# Antibody substitutions against a Marinobacter core-binding domain

An arginine on a helix of the target sits between the antibody's chains, meeting a heavy-chain glutamate and a light-chain leucine. The target is a core-binding (CB) domain-containing protein from Marinobacter, and the binder is an antibody Fv. Nothing here has been made or assayed: all structures and outcomes are computed.

Target: MSKSPFLQSVRTEIRTKQYSYRTEKTYLYWVRQFILFNDKKHPEVMGNREIERFLNHLAVNRGVSPATQNQALCAIIFLYKNVLKREIENLHYKMSKTPRRILFATLLPPSY

Starting design: VH: QVQLVQSGAEVKKPGASVKVSCKASGYTFTKHYMNWVRQAPGQGLEWMGEIGLKTGKTYYDEKFQGRVTMTRDTSISTAYMELSRLRSDDTAVYYCARLSPEYYHSFDYWGQGTTVTVSS VL: DIQMTQSPSFLSASVGDRVTITCRASQSVSKGVAWYQQKPEKAPKRLIYKASTLSSGVPSRFSGSGSGTEFTLTISSLQPEDFATYYCQQDYYSPLTFGQGTKLEIK

Backbone model:
């Protein structure tokens, strides 16, 4: 895919790890959303500030579930560790507060 | 040649607002973020926040949240910082600073500073 | 917020001296540190970014080192124009934070 050589490199790395197609789609979705959120800056020039702002945005502005926020985090950690060969340390971000709090309180214990 | 030129000094009373301008030249304005940093007399540097000049997205230090508004006008390559409900401890030199395009985000060019004096 | 603590706060030295200023971060900021020089009535000027990368146009007598929580700025042979106040800054976390400054004066 020539439209995004960087996203193609992410896809290649996911396949090298033998992850499922569902994981591939999910990780590429979140990597794309992360880039778009940060004004199309390349991930190699981004760091903790951009990651924390994105995760906070998911929790506060989009109101995603904790599971969804974790999915985004996993995709971003994969991006930096495996594609960019760079460790991300000591992320400080707002944990998503469940918009399903009533459901979790009724059916499942809260997850932290 | 990159240049950031700020508006002139201002004297304000407590409770008023001030709006400082920062006109950029010598580079593509919308490809950068603009930051605002202030320095009280005899004191160190204090980051106030930043604005993405293409999108207008802002990120403020929590201590200024609710009092500061950062804007821009891309047609004249100018960024603005407005601080409301001024107090005497807002007396400072206010700088605009360009976020560098390098790997780690520091300030490669600074405006000359705008002195804001808040007194009764 | 990440606290950046500089030492010393004040330093008296002579032309030709080797000077070292240190900066400690309250938690790891990786290599996300910059150093600035500020002369009276002037805007700061960036000397070093990414802990050790020299900014364009800055003399090679300036150098930076460190990673994690400990960072240093070194001036290998002090020149008359180097008497100024120096600030470290972390750019790894929001809000961006500066050290309290080190005033370098002529002995």
């Amino acid at each position: 895919m020539s439209k995004s050589p960087f996203l193609q490199s992410v896809r290649t790395e996911i396949r090298t790890k033998q992850y499922s197609y569902r994981t591939e789609k999910t990780y590429l979705y979140w990597v794309r959303q992360f880039i778009l959120f940060n004004d199309k800056k390349h991930p190699e020039v981004m760091g903790n500030r951009e990651i924390e702002r994105f995760l906070n945005h998911l929790a506060v502005n989009r109101g995603v579930s904790p599971a969804t926020q974790n999915q985004a985090l996993c995709a971003i950690i994969f991006l930096y560790k495996n594609v960019l060969k760079r460790e991300i340390e000591n992320l400080h971000y707002k944990m998503s507060k469940t918009p399903r709090r009533i459901l979790f309180a009724t059916l499942l214990p809260p997850s932290y | 040649q990159v240049q950031l030129v700020q508006s002139g000094a201002e004297v304000k009373k407590p409770g008023a607002s001030v709006k400082v301008s920062c006109k950029a030249s010598g580079y593509t304005f919308t490809k950068h973020y603009m930051n605002w940093v202030r320095q009280a007399p005899g004191q160190g540097l204090e980051w106030m926040g930043e604005i993405g000049l293409k999108t207008g997205k802002t990120y403020y230090d929590e201590k200024f949240q609710g009092r500061v508004t950062m804007t821009r006008d891309t047609s004249i390559s100018t960024a603005y910082m407005e601080l409301s409900r001024l107090r005497s401890d807002d007396t400072a030199v206010y700088y605009c600073a360009r976020l560098s395009p390098e790997y780690y985000h520091s300030f490669d060019y600074w405006g000359q500073g705008t002195t804001v004096t808040v007194s009764s | 917020d990440i606290q950046m603590t500089q030492s010393p706060s004040f330093l008296s030295a002579s032309v030709g001296d080797r000077v070292t200023i240190t900066c400690r971060a309250s938690q790891s900021v990786s290599k996300g540190v910059a150093w600035y020089q500020q002369k009276p009535e002037k805007a700061p000027k960036r000397l070093i970014y990414k802990a050790s990368t020299l900014s364009s146009g800055v003399p090679s007598r300036f150098s930076g080192s460190g990673s994690g929580t400990e960072f240093t700025l070194t001036i290998s042979s002090l020149q008359p124009e180097d008497f100024a106040t120096y600030y470290c800054q972390q750019d790894y976390y929001s809000p961006l934070t500066f050290g309290q400054g080190t005033k370098l004066e002529i002995k």

Numbering runs sequentially along each chain, not by an antibody scheme. The arginine is target R49, and heavy-chain E50 forms salt bridges with it and target R53. CDR-H2 meets the target around F37 and D39, while CDR-L3 reaches target N48, E52 and H92. Each trial modifies the template, meaning the best design so far, and is compared with it.

## CDR-H2 and the CDR-L3 tyrosines

The short version for heavy-chain T55I with Y59D: likely much worse binding. In the template, the threonine rests against target D39 and the tyrosine against target R53. The variant cannot be placed reliably, so neither substitution can be singled out.

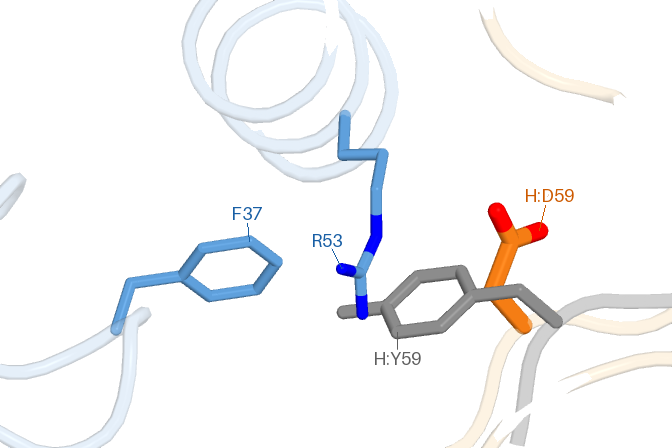
Heavy-chain Y59D near target F37 and R53, with the old side chain gray, the new one orange and target residues blue. Each close-up shows one of several predicted models, with close polar atoms joined by dashes; the discussion ignores those that don't recur across predictions.

Light-chain Y92R with Y93F appears inconsequential for predicted binding, and the template stays. The arginine trades a hydrogen bond to target N48 for a backbone bond to target R49, and approaches the like charge of target R86. The phenylalanine lies against target N48 and N90 instead of E52 and H92. Gains and losses may cancel.

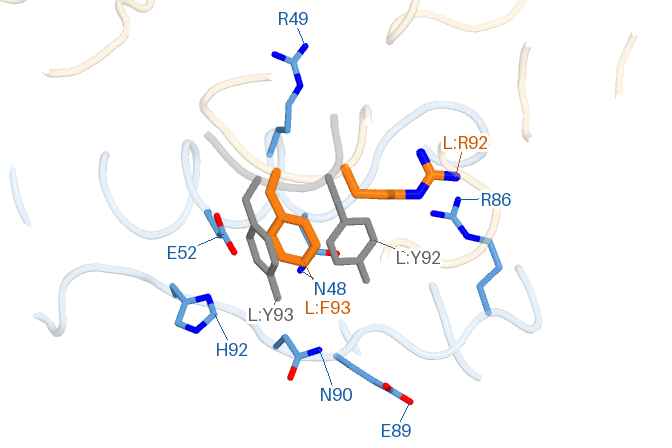
Light-chain Y92R and Y93F among target N48, R49, E52, R86, N90 and H92.

Predicted affinity for the light-chain Y92F variant goes down. The tyrosine lies against target N48 and hydrogen-bonds to it. Phenylalanine lacks only the hydroxyl, suggesting that a polar group helps here, though no dependable structure of the variant shows this.

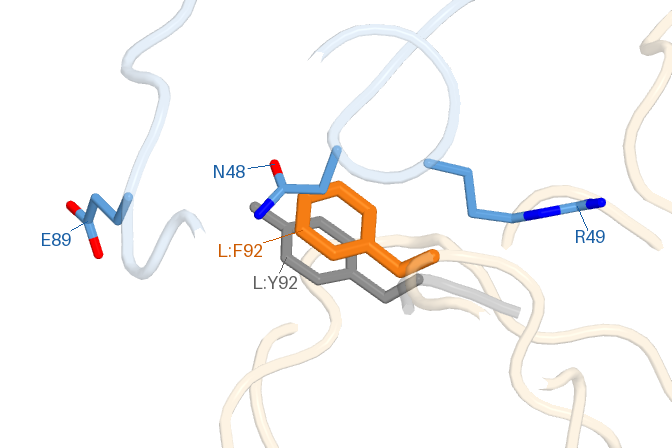
Light-chain Y92F beside target N48, R49 and E89.

Once heavy-chain K54L and light-chain Y92Q are introduced, the Fv is predicted to bind more tightly. The lysine has no stable contact, whereas the leucine settles against target D39 and K40, and the backbone of heavy-chain residues 53 to 55 bonds to that aspartate. The glutamine exchanges the tyrosine's hold on target N48 for a backbone bond to target R49. Removing a positive charge near target K40 may help, but the trial does not separate the substitutions. Both enter the template.

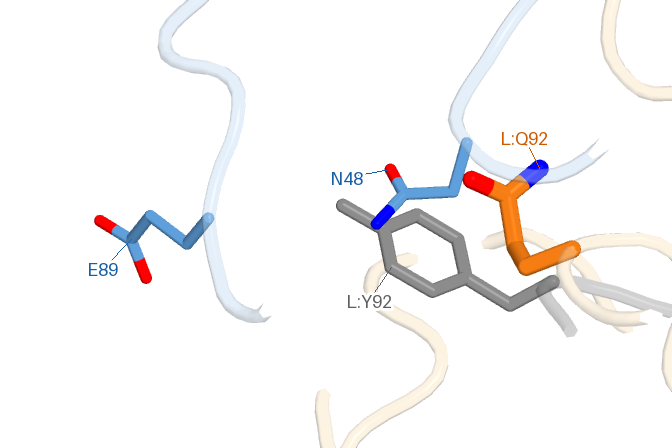
Light-chain Y92Q beside target N48 and E89.

## CDR-H3 and CDR-L3

The heavy-chain P101N variant's modelled grip is tighter than before, and it becomes the template. The proline only grazes target V45, and the asparagine only grazes target K41 and V45, so the contacts leave the gain unexplained.

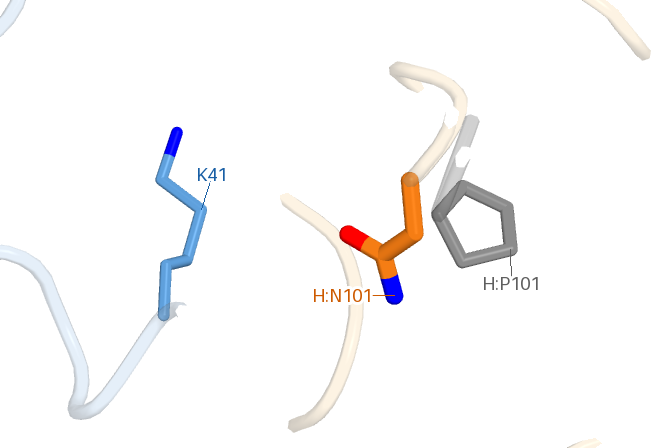
Heavy-chain P101N near target K41.

The computed effect of light-chain D91N on binding is a large improvement, and it is carried forward. The aspartate's backbone bond to target R49 fades to a marginal contact. Meanwhile, light-chain Q92 gives up its own backbone bond to that arginine to pack against and hydrogen-bond with target N48. The benefit may therefore come indirectly, through the neighbouring glutamine.

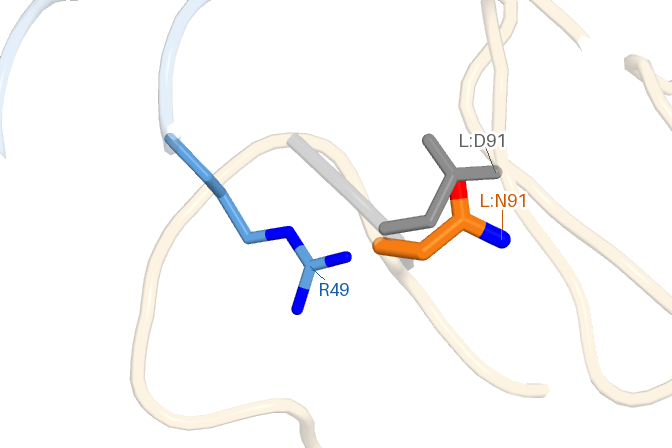
Light-chain D91N beside target R49.

The short version for light-chain Y93G: likely worse binding in the model. The tyrosine covers target N48, E52 and H92 and bonds to the backbone of target N90. Glycine merely brushes target R49 and E52, and light-chain Q92 also loses target N48. The ring plausibly both fills this surface and steadies its neighbour.

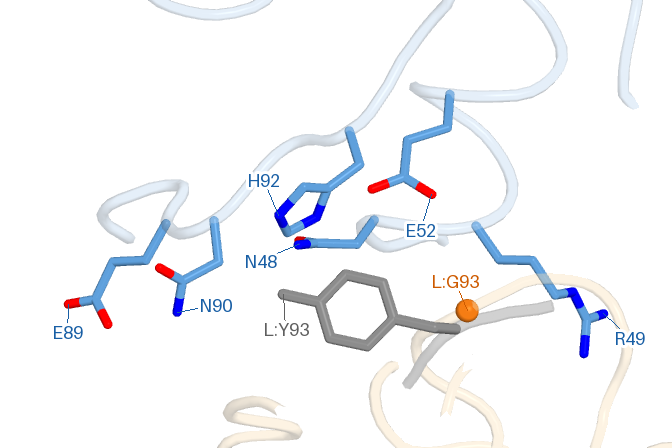
Light-chain Y93G among target N48, R49, E52, N90 and H92.

## The target's D39 loop and the light-chain flank

Heavy-chain Y33E with light-chain Y93F appears detrimental to predicted binding. The glutamate gives up the tyrosine's packing against target D39 and forms salt bridges with target K41 and R49, but sits near the negative target E50. The phenylalanine loses target H92 and, lacking a hydroxyl, the bond to target N90. Light-chain Q92 again leaves target N48. These costs seem to outweigh the new salt bridges.

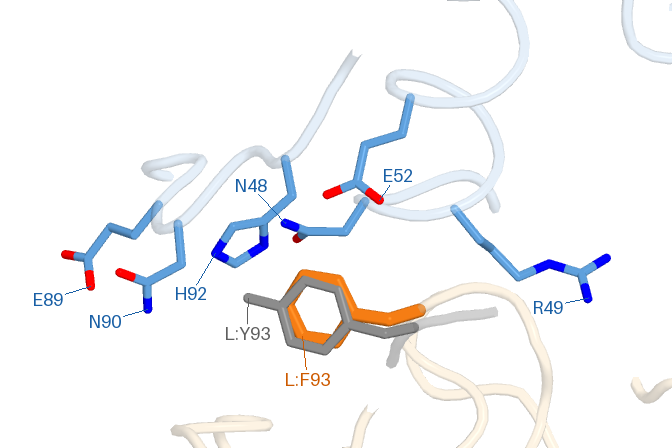
Light-chain Y93F among target N48, E52, N90 and H92.

Predicted affinity for the heavy-chain G52K and T55N variant drops sharply. Where glycine hardly reaches the target, lysine forms a salt bridge with target D39 and bonds to the backbone of target F37. However, the asparagine keeps none of the threonine's packing or hydrogen bonds with target D39, and heavy-chain Y33 and L53 also lose that residue. A long side chain replacing glycine may disturb the loop's fit.

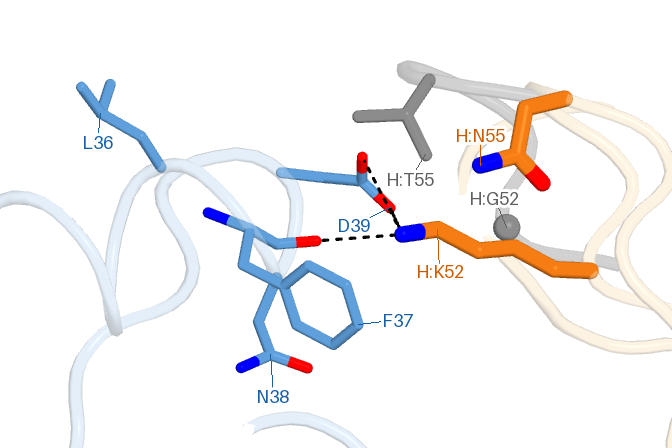
Heavy-chain G52K and T55N beside target L36, F37, N38 and D39.

Once heavy-chain Y33K and K57I are introduced, the Fv is predicted to be a much weaker binder. The isoleucine rests on target F37, like the lysine it replaces. Heavy-chain K33 retains packing against target D39 and K41 and bonds to target N38, but brings positive charge close to target R53. Repulsion is a plausible cause, though the trial does not isolate it.

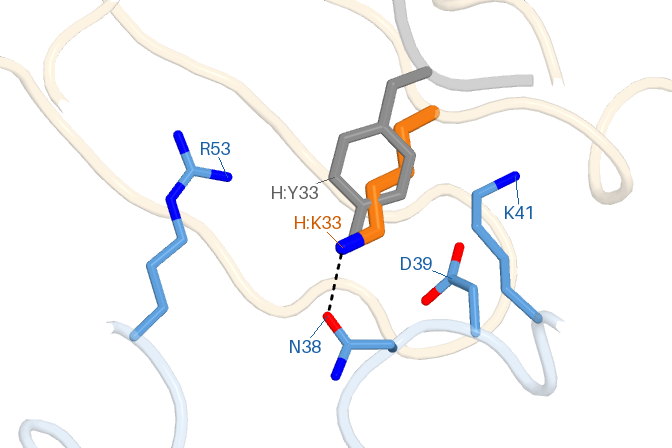
Heavy-chain Y33K among target N38, D39, K41 and R53.

With heavy-chain Y33W and light-chain Q92N, the modelled grip is about as tight as before, and the template stays. Tryptophan covers target D39 and K41 as tyrosine does. The shorter amide still lies against target N48 but trades its hydrogen bond there for a backbone bond to target R49. Both substitutions conserve side-chain character, which fits the result.

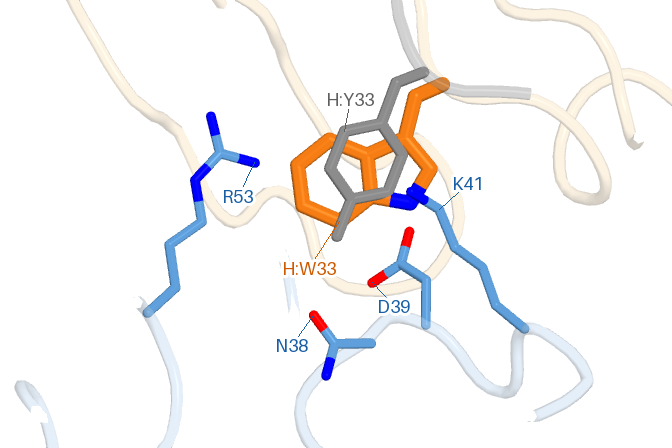
Heavy-chain Y33W among target N38, D39, K41 and R53.

## The target helix from N48 to R53

The computed effect of light-chain Y93E on binding is a reduction. Glutamate hydrogen-bonds to target N48 but gives up the ring's broad packing and the bond to target N90. It also lies near target E52, where another negative charge is probably unwelcome.

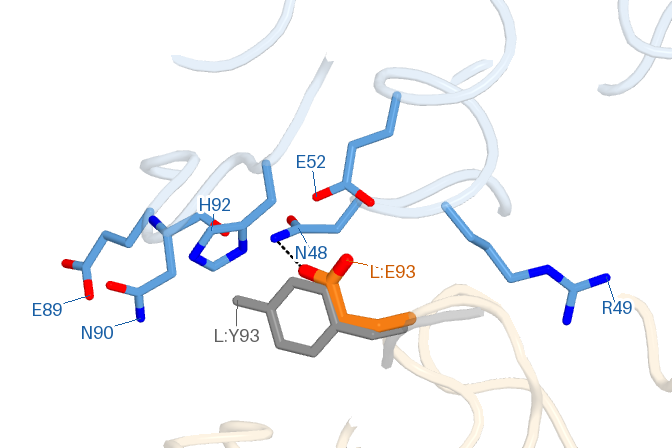
Light-chain Y93E among target N48, E52, N90 and H92.

The short version for heavy-chain E50W with Y59D: much worse binding is expected. The substitutions remove the glutamate that pairs with target R49 and R53, along with the ring lying against the latter. Losing these partners could be costly, but the variant yields no trustworthy complex to inspect.

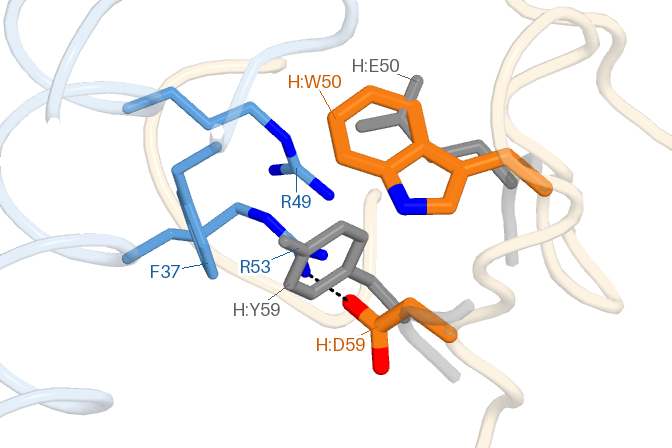
Heavy-chain E50W and Y59D near target F37, R49 and R53.

Light-chain S94I appears detrimental to predicted binding. Serine only skims target R49 and R53, while isoleucine presses against both, and light-chain L96 loses its contact with target R49. A branched hydrocarbon may suit this charged patch poorly despite the added packing.

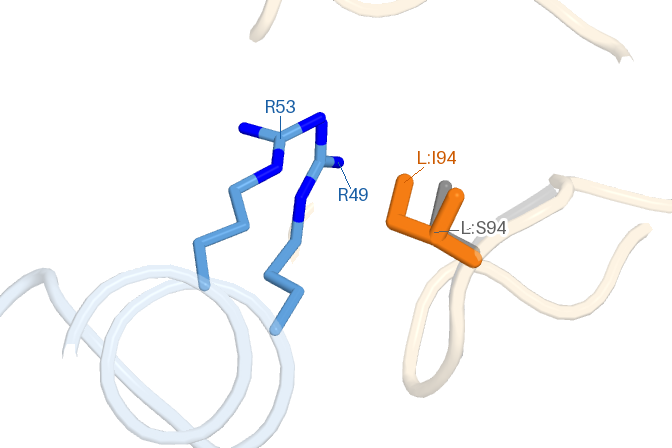
Light-chain S94I beside target R49 and R53.

Predicted affinity for the variant with heavy-chain Y33Q and light-chain S94D goes up, and both join the template. The glutamine gives up packing against target D39 but stays against target K41 and adds a hydrogen bond to it. The aspartate turns serine's glancing contacts into salt bridges with target R49 and R53. Charge pairing is an attractive explanation, although either substitution could contribute.

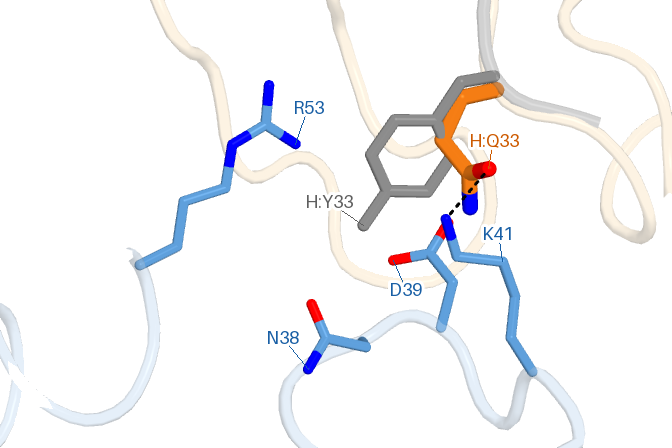
Heavy-chain Y33Q among target N38, D39, K41 and R53.

Once heavy-chain Y59R and light-chain D94L are introduced, predicted binding becomes far weaker. Leucine cannot keep the aspartate's salt bridges, and a positive side chain replaces the ring beside target R53. Both may spoil the charge match, but the variant's placement is too uncertain to show new contacts.

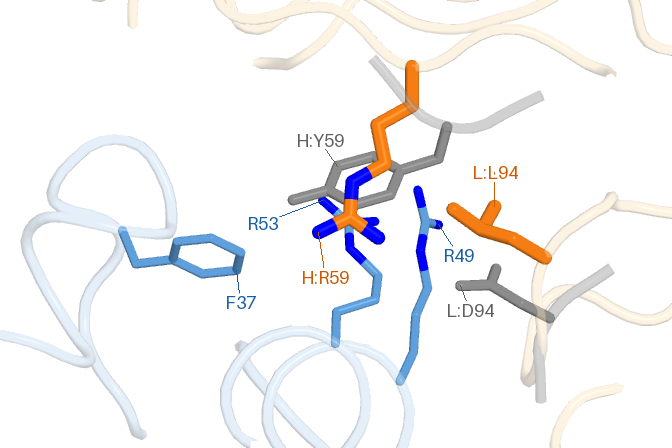
Heavy-chain Y59R and light-chain D94L near target F37, R49 and R53.

With light-chain Y93K and D94Q, the modelled grip is much looser than before. Lysine pairs with target E52 and bonds to target H92, but loses the ring's packing. Glutamine offers a hydrogen bond to target R53 in place of the salt bridges to target R49 and R53. The new polar contacts apparently fail to repay those losses.

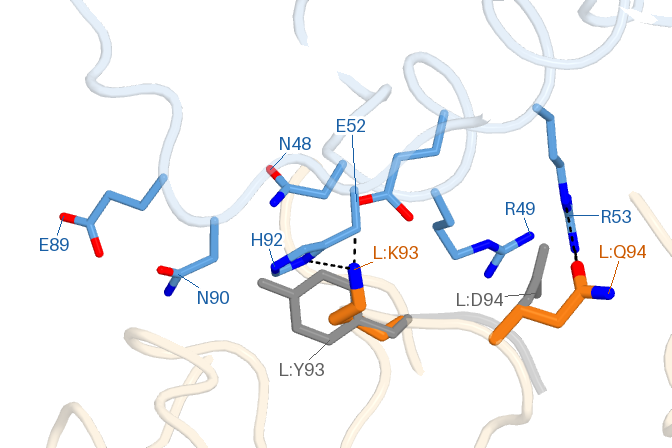
Light-chain Y93K and D94Q among target R49, E52, R53, N90 and H92.

## The whole interface

The best design carries heavy-chain Y33Q, K54L and P101N with light-chain D91N, Y92Q and S94D. It is predicted to bind far better than the starting design, and its interface is modelled with confidence.

Final design: VH: QVQLVQSGAEVKKPGASVKVSCKASGYTFTKHQMNWVRQAPGQGLEWMGEIGLLTGKTYYDEKFQGRVTMTRDTSISTAYMELSRLRSDDTAVYYCARLSNEYYHSFDYWGQGTTVTVSS VL: DIQMTQSPSFLSASVGDRVTITCRASQSVSKGVAWYQQKPEKAPKRLIYKASTLSSGVPSRFSGSGSGTEFTLTISSLQPEDFATYYCQQNQYDPLTFGQGTKLEIK

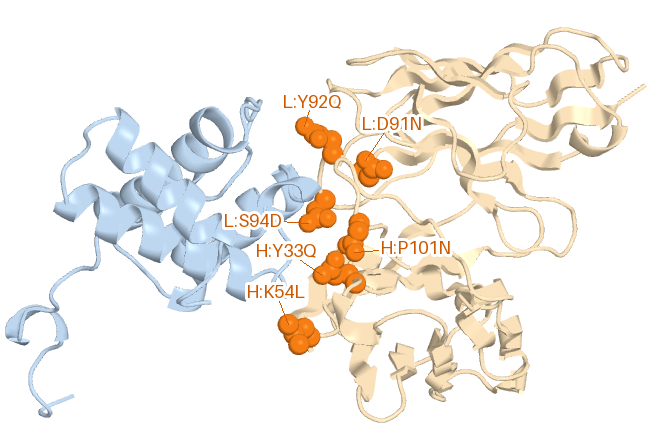
The final complex, with the target pale blue, the binder pale orange and side chains that differ from the start as orange spheres.

The predictions favor acidic partners for target R49 and R53, supplied by heavy-chain E50 and light-chain D94 and flanked by packing from heavy-chain Y59 and light-chain L96. They favor tyrosine at light-chain 93, spanning target N48, E52 and H92, and a polar side chain such as glutamine at light-chain 92. Asparagine is preferred at light-chain 91 and heavy-chain 101, although neither makes much direct contact.

Around target D39, the favored arrangement is heavy-chain G52, L54 and T55, with the loop's backbone supplying hydrogen bonds and heavy-chain Q33 reaching target K41. These preferences come from paired substitutions and are less certain individually. Heavy-chain Y103 and H105 cover the region around target V45, but no trial varies them.

The predictions argue against removing the light-chain 93 ring, placing bulky hydrophobic residues at light-chain 94 and, more tentatively, crowding CDR-H2 or putting like charges beside target E50, E52 or R53. They do not reliably reward a new salt bridge that comes at the expense of existing packing and hydrogen bonds.